A tyrosine in a loop of the target, a DUF600 family protein from Bacillaceae, lay against the second helix of a 92-residue minibinder, offering both a packing surface and a backbone hydrogen bond. The binder's first strand and first helix met other parts of the site.

Target sequence: MEKELNRLYREVAETVNEMIPEEWEKFYFYAQISETGGGTYFFYNNLRSKEKYKYSVGIPFKYEVDEEEFERKEDSLYKLSKELRNVFKDNQQKTLVLLYDVS

Starting binder: GKMRVLIPLGPLTPEQQARFVFSSFADDPVETRINLGELAIEHLNDMLALSERLEAETESEDLKAKYRDKAEYYREVIAYAKQLLAETEAEQ

Predicted complex (target, then binder):
């Protein structure tokens, strides 16, 4: 369990890092998973302006990023979120808040 | 850098969902928690608007009902989130 979780967290961190077009200090990653569809989003700050957070949905509108690539990474985050949820459901936990510091 | 990952393992009531999100940044300074709470409400309003649009555009009555239920869910989460934000602002 710990080894699989560490891989999944690393992959989330790597993907979000690729999506943020600036140096960052911290992000909060959220997922909503449902049969009618769900999504992922995150809030992040800039390393040089730590007090103000930004919303991930705004990135393609404020920066010159490849929108197709950005969407593909959002899809990857959703798949990773489903894998994370399944790891904890397989261990018969019903609701869990996961808070991890990567640094 | 640091990250926090928050994924509900099962369905949450609207109150539980709002509290789940606000708990994720409970350790931050009050001004930061206000900023994050405002972004959380922005996201919730986006989801409400999307749900309302999908209900209007979808021809399937079964899907319309599901999107209608989603919109009501988000309205309730927003109400709780606004209450939590107001409580956070009162700490200043």

All structures and binding effects described here were model predictions, and experiments might show something different. At each step, a script made swaps in the working design, the best binder up to that point.

## Step 1: Met3 and Pro8

Swapping Met3 to Gln and Pro8 to Ala, both in the binder's first strand, was predicted to improve binding. Met3 had rested on target Tyr9, Ala13 and Phe27, whereas Gln3 lay against Leu98 and Tyr100. Ala8, which has the amide hydrogen that proline lacks, made a backbone hydrogen bond with target Thr95, and further backbone bonds formed with target Val97, Leu99 and Asp101. This new strand pairing probably explained the gain, although neither swap was tested alone. Both were carried forward.

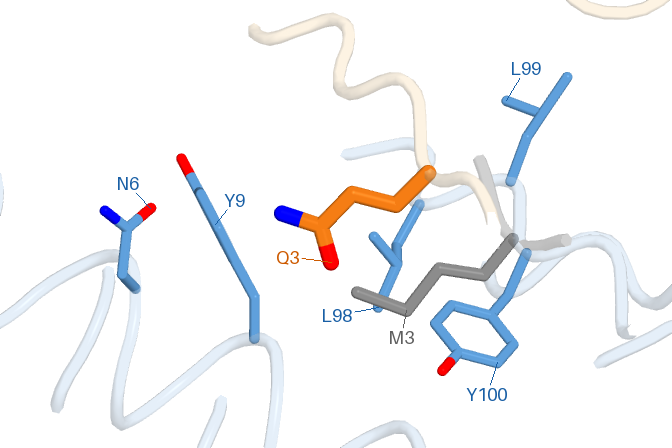
Met3 (gray) to Gln (orange) near target Tyr9, Leu98 and Tyr100 (blue), with the old binder laid onto the new pose. In every panel, a dashed line is a polar contact in that particular model; only those that persist from model to model count as bonds in the text.

## Step 2: Asp28 and Asp46

Computed binding held about level with Asp28 to Ser in a binder loop and Asp46 to Glu in the second helix. Ser28 kept the hydrogen bond to target Tyr28 but gave up the salt bridge with Lys26, while Glu46 leaned on target Tyr55 instead of hydrogen bonding to it. Neither lost interaction seemed essential. The working design stayed as it was.

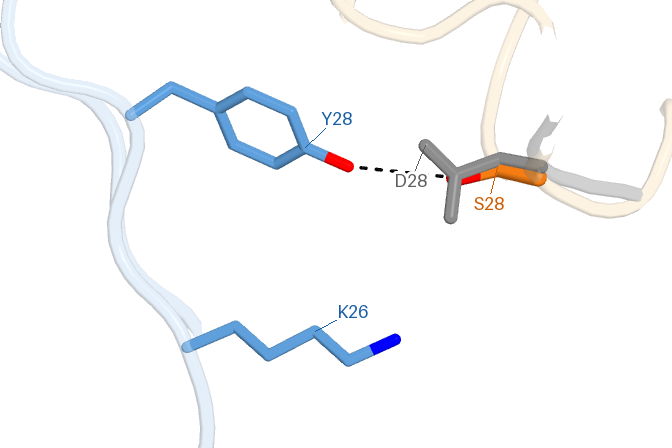
Asp28 to Ser beside target Lys26 and Tyr28.

## Step 3: Leu36 and His43

With Leu36 to Tyr and His43 to Ile in the second helix, the variant came out far behind in the prediction and was dropped. Leu36 had nestled among target Tyr28, Phe43 and Tyr53, and His43 had touched Tyr41 and hydrogen bonded to Tyr55. The variant could not be placed reliably, so crowding of that aromatic cluster by the larger tyrosine remained a conjecture.

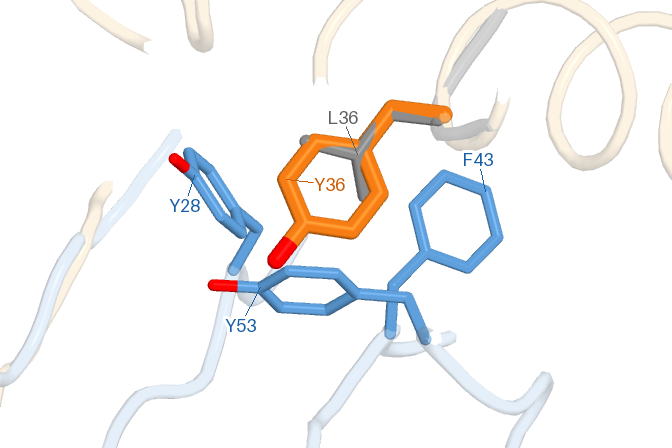
Leu36 to Tyr among target Tyr28, Phe43 and Tyr53, with the variant laid onto the earlier design's pose.

## Step 4: Pro11 and Phe25

Pro11 to Lys in a loop and Phe25 to Ile in the first helix were together computed to be unfavorable. Lys11 only grazed target Gln93, where proline had sat closely, and binder Leu9 left target Phe88. Ile25 still met target Tyr28, though without an aromatic ring. A looser loop or poorer ring packing may have been responsible, and neither swap was kept.

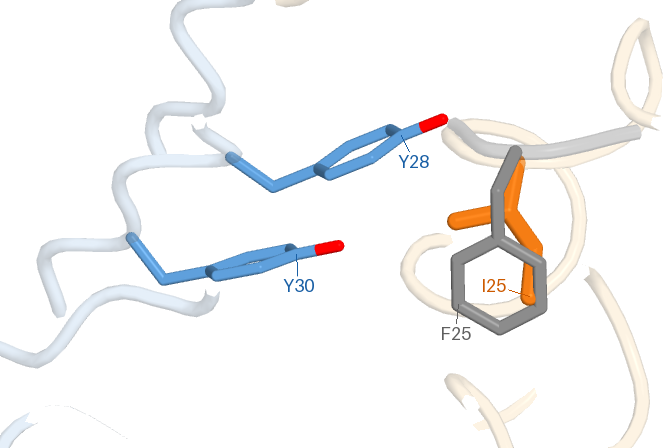
Phe25 to Ile near target Tyr28 and Tyr30.

## Step 5: Gly1 and Phe20

Swapping Gly1 to Ser at the amino terminus and Phe20 to Pro in the first helix sent computed binding down. Ser1 gained a hydrogen bond to target Tyr100, but Pro20 lost the phenylalanine's hold on target Thr95, Leu96 and Val97. Replacing a broad nonpolar ring with a residue that disrupts helices plausibly outweighed the new bond. The pair was set aside.

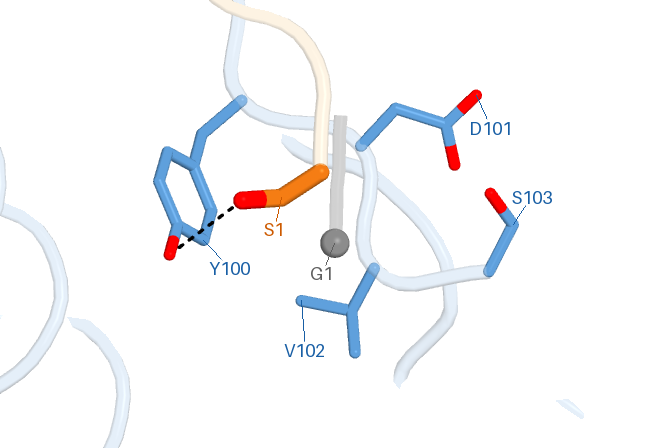
Gly1 to Ser near target Tyr100, Asp101, Val102 and Ser103.

## Step 6: Leu6 and Phe20

Leu6 to Phe in the strand, combined with Phe20 to Tyr, was predicted to impair binding and was not adopted. Phe6 kept the backbone bond with target Val97 and added packing there. Tyr20 hydrogen bonded to the backbone of target Thr95 but no longer touched Leu96. The hydroxyl may have displaced the ring, or two aromatic side chains may have competed for room around Val97.

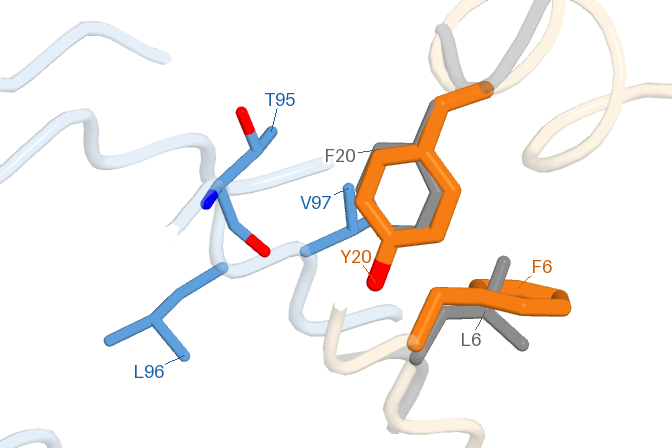
Leu6 to Phe and Phe20 to Tyr over target Thr95, Leu96 and Val97.

## Step 7: Ile7 and His43

After Ile7 to Arg in the strand and His43 to Ile, computed binding went down sharply. Arg7 occupied the isoleucine's place against target Phe88 and Leu96, bringing a charge to a nonpolar patch. Ile43 added contact with target Phe43 but could not hydrogen bond to Tyr55, and binder Gly10 lost its backbone bond with target Gln93. Either swap could have been costly, and both were discarded.

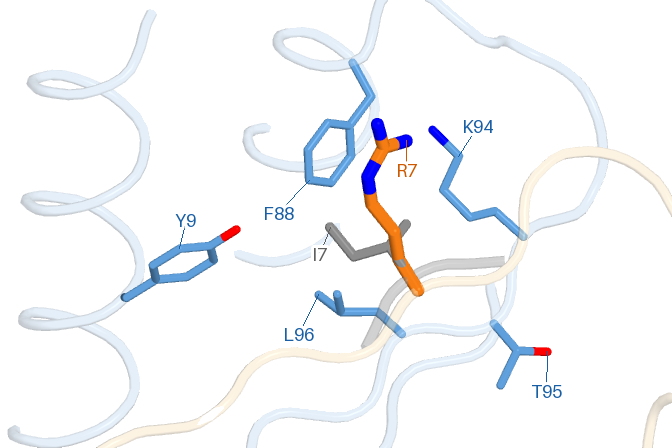
Ile7 to Arg near target Tyr9, Phe88 and Leu96.

## Step 8: Leu9 and Phe25

The prediction hardly moved with Leu9 to Pro, at the end of the strand, and Phe25 to Leu. Pro9 traded packing against target Phe88 and Lys94 for a backbone hydrogen bond to Lys94. Leu25 stayed on target Tyr28, suggesting that this contact did not strictly need an aromatic partner. The working design was retained.

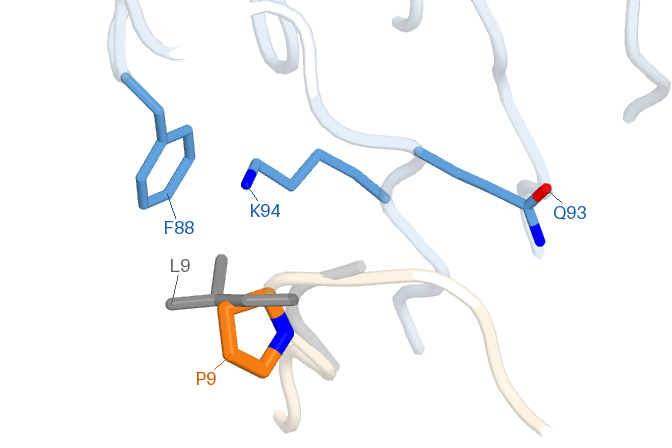
Leu9 to Pro beside target Phe88, Gln93 and Lys94.

## Step 9: Val5 and His43

A variant carrying Val5 to Ile in the strand and His43 to Tyr came out behind in the prediction and went no further. Ile5 touched target Leu98 where valine had touched Tyr9, and binder Gln3 lost its own contact with Leu98. Tyr43 remained against target Tyr41 and Tyr55 without histidine's hydrogen bond. The altered strand packing, the missing bond or both may have mattered.

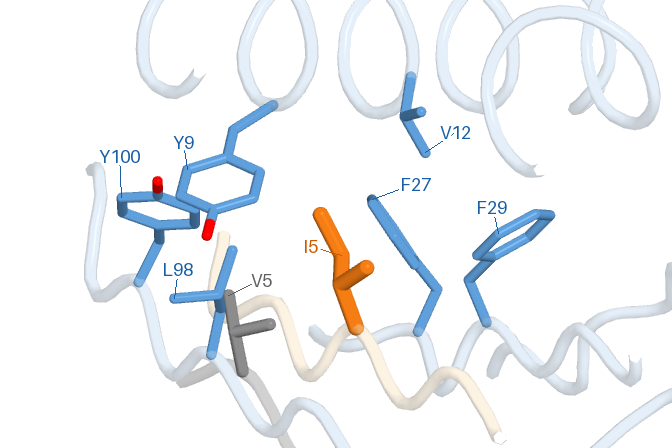
Val5 to Ile near target Tyr9, Leu98 and Tyr100, with the old binder laid onto the new pose.

## Step 10: Phe20 and Leu39

Pairing Phe20 to Tyr with Leu39 to Phe in the second helix was computed to be strongly unfavorable. Tyr20 again exchanged contact with target Leu96 for a bond to the Thr95 backbone. Phe39 kept the leucine's target neighbors, Phe43, Tyr53 and Lys54, and also reached Tyr55. These contacts did not explain so large a decline, though the ring may have fitted awkwardly. Neither swap was retained.

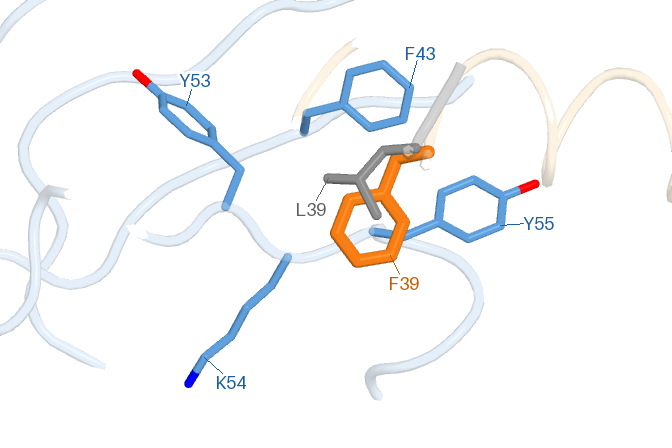
Leu39 to Phe among target Phe43, Tyr53, Lys54 and Tyr55.

## Step 11: Gln3 and Ser24

Gln3 to Ile, together with Ser24 to Pro in the first helix, was predicted to impair binding and was rejected. Ile3 stayed on target Tyr100 but touched Tyr9 in place of Leu98. Pro24 lay against target Tyr28, Tyr30 and Val97, without the hydroxyl that had bonded to Tyr30. That loss, or strain from proline in a helix, may have offset the extra packing.

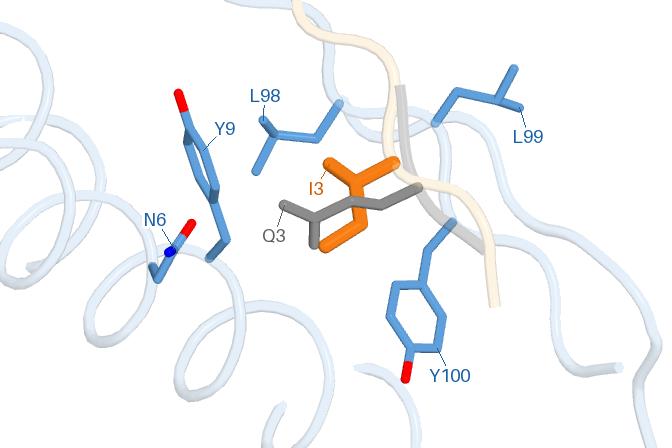
Gln3 to Ile near target Tyr9, Leu98 and Tyr100.

## Step 12: Ile7 and Glu42

Ile7 to Phe and, in the second helix, Glu42 to Gln left computed binding essentially unchanged. Phe7 held on to target Phe88 and Leu96 and extended to Tyr9, so this patch apparently had room for a larger nonpolar group. Gln42 rested on target Tyr55 as glutamate had, implying little need for the charge. The swaps were not carried forward.

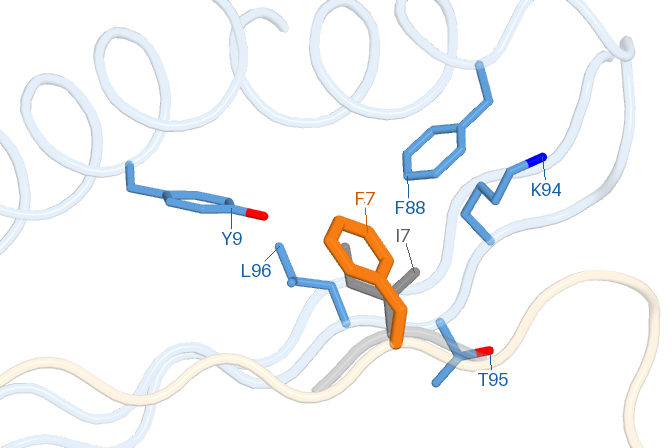
Ile7 to Phe beside target Tyr9, Phe88 and Leu96.

## Step 13: Asn35 and Leu39

Two swaps in the second helix, Asn35 to Arg and Leu39 to Ala, put the variant far behind in the prediction. Asn35 had hydrogen bonded to the backbone of target Tyr53, and Leu39 had lain against Phe43, Tyr53 and Lys54. No dependable arrangement emerged for the variant, but a long charged side chain and a lone methyl group would probably reproduce those contacts poorly. Both were dropped.

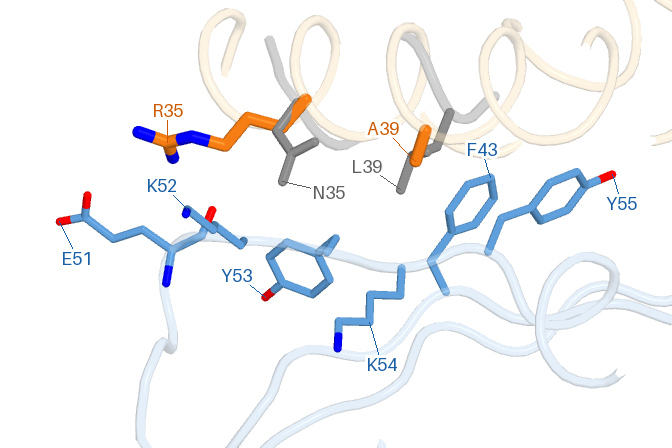
Asn35 to Arg and Leu39 to Ala near target Phe43, Tyr53 and Lys54.

## Step 14: Lys2 and Gln17

Lys2 to Ser in the strand and Gln17 to Leu in the first helix were computed to be roughly neutral. Ser2 preserved the backbone bond with target Asp101, which needs no particular side chain. Leu17 lost the hydrogen bond to target Thr95, and binder Tyr73 lost one to target Gln32, with no evident net cost. The working design stood.

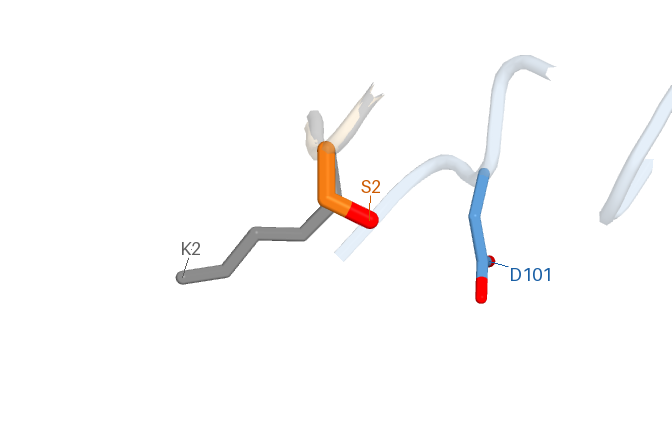
Lys2 to Ser beside target Asp101.

## Step 15: Ser24 and Ala40

With Ser24 to Lys, and Ala40 to Ser in the second helix, computed binding went down steeply. Lys24 touched target Tyr28 and Val97 but made no hydrogen bond to Tyr30, while Ser40 remained against target Phe43. Placing a charge and a hydroxyl against this largely aromatic surface may have cost them favorable contact with water. The variant was discarded.

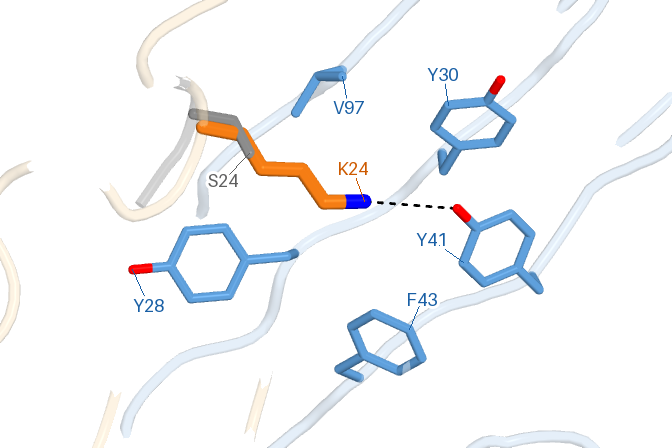
Ser24 to Lys among target Tyr28, Tyr30, Phe43 and Val97.

## Step 16: Leu6 and Met47

The variant with Leu6 to Glu and Met47 to Gln came out ahead in the prediction and became the working design. Glu6 kept the backbone bond with target Val97 and now packed against it, and binder Ile7 gained contact with target Lys94. Position 47, in the second helix, had no lasting target contact before or after. Since Phe6 had also added packing with Val97, the contacts explained the gain only partly; polar residues may simply have suited these positions better.

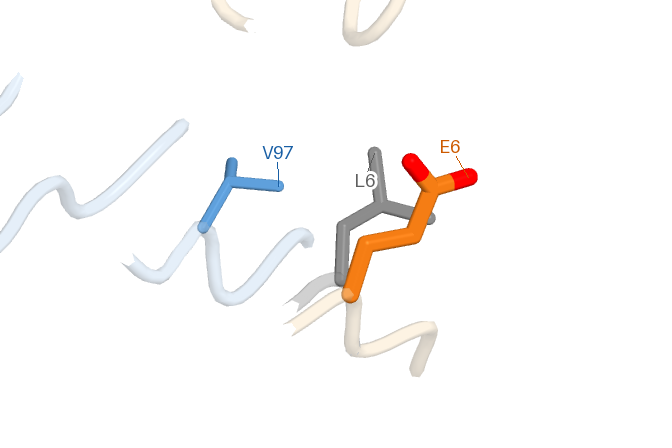
Leu6 to Glu beside target Val97.

## Step 17: Ala40 and Lys66

Ala40 to Tyr, with Lys66 to Arg in the third helix, came out about even with the new working design in the prediction. Tyr40 kept contact with target Phe43 and added Tyr41, while Arg66, like lysine, only brushed target Thr36. There seemed to be room for a ring at position 40 but no clear reward, and neither swap was adopted.

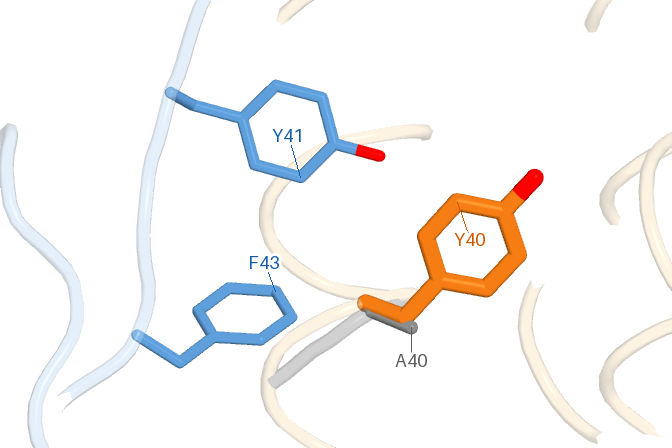
Ala40 to Tyr beside target Tyr41 and Phe43.

## Step 18: Gly10 and Ser24

Gly10 to Asp, in the loop after the strand, and Ser24 to Asn were predicted to impair binding severely. Asp10 touched target Gln93 without glycine's backbone bond, and Asn24 stayed on target Val97 without bonding to Tyr30. Binder Ile7, Leu12 and Phe20 also lost contact with target Lys94, Thr95 and Leu96, respectively. The loop may have needed glycine's flexibility, although Asn24 could have contributed as well. Both swaps were rejected.

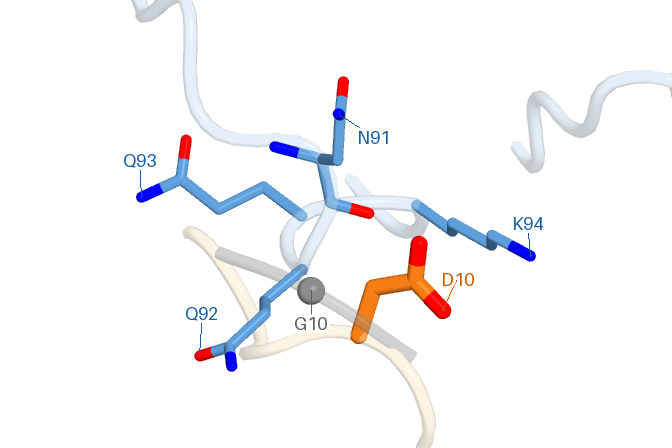
Gly10 to Asp near target Gln92, Gln93 and Lys94.

## The resulting design

The best design overall carried Met3 to Gln and Pro8 to Ala from step 1, and Leu6 to Glu and Met47 to Gln from step 16. It came out far ahead of the starting binder in the prediction, with a confidently modelled interface.

Final binder: GKQRVEIALGPLTPEQQARFVFSSFADDPVETRINLGELAIEHLNDQLALSERLEAETESEDLKAKYRDKAEYYREVIAYAKQLLAETEAEQ

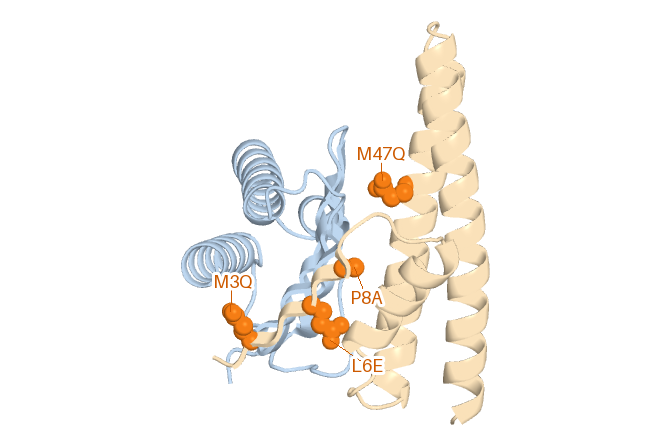
The whole final complex, with the target pale blue, the binder pale orange and side chains that differ from the start as orange spheres.

The predictions favored a binder whose backbone, from positions 2 to 10, paired with the target from Asp101 back to Gln93. The preferred version had Gln3, Glu6, Ala8 and Gly10, with a nonpolar isoleucine or phenylalanine at position 7 against target Phe88 and Leu96. In the first helix, they favored Phe20 over target Thr95 to Val97 and the small hydroxyl of Ser24 at target Tyr30. In the second, they favored Asn35 bonded to target Tyr53, medium-sized leucines at 36 and 39 against target Phe43 and Tyr53, and His43 bonded to target Tyr55. Binder positions 2, 17, 28, 42, 46 and 66 appeared more tolerant.

Because swaps came in pairs, each preference remained an inference. Within that limit, the predictions argued against a charge at position 7, proline at 20 or 24, tyrosine at 20, longer side chains at 24, resizing the two leucines, and giving up the hydrogen bond at 43.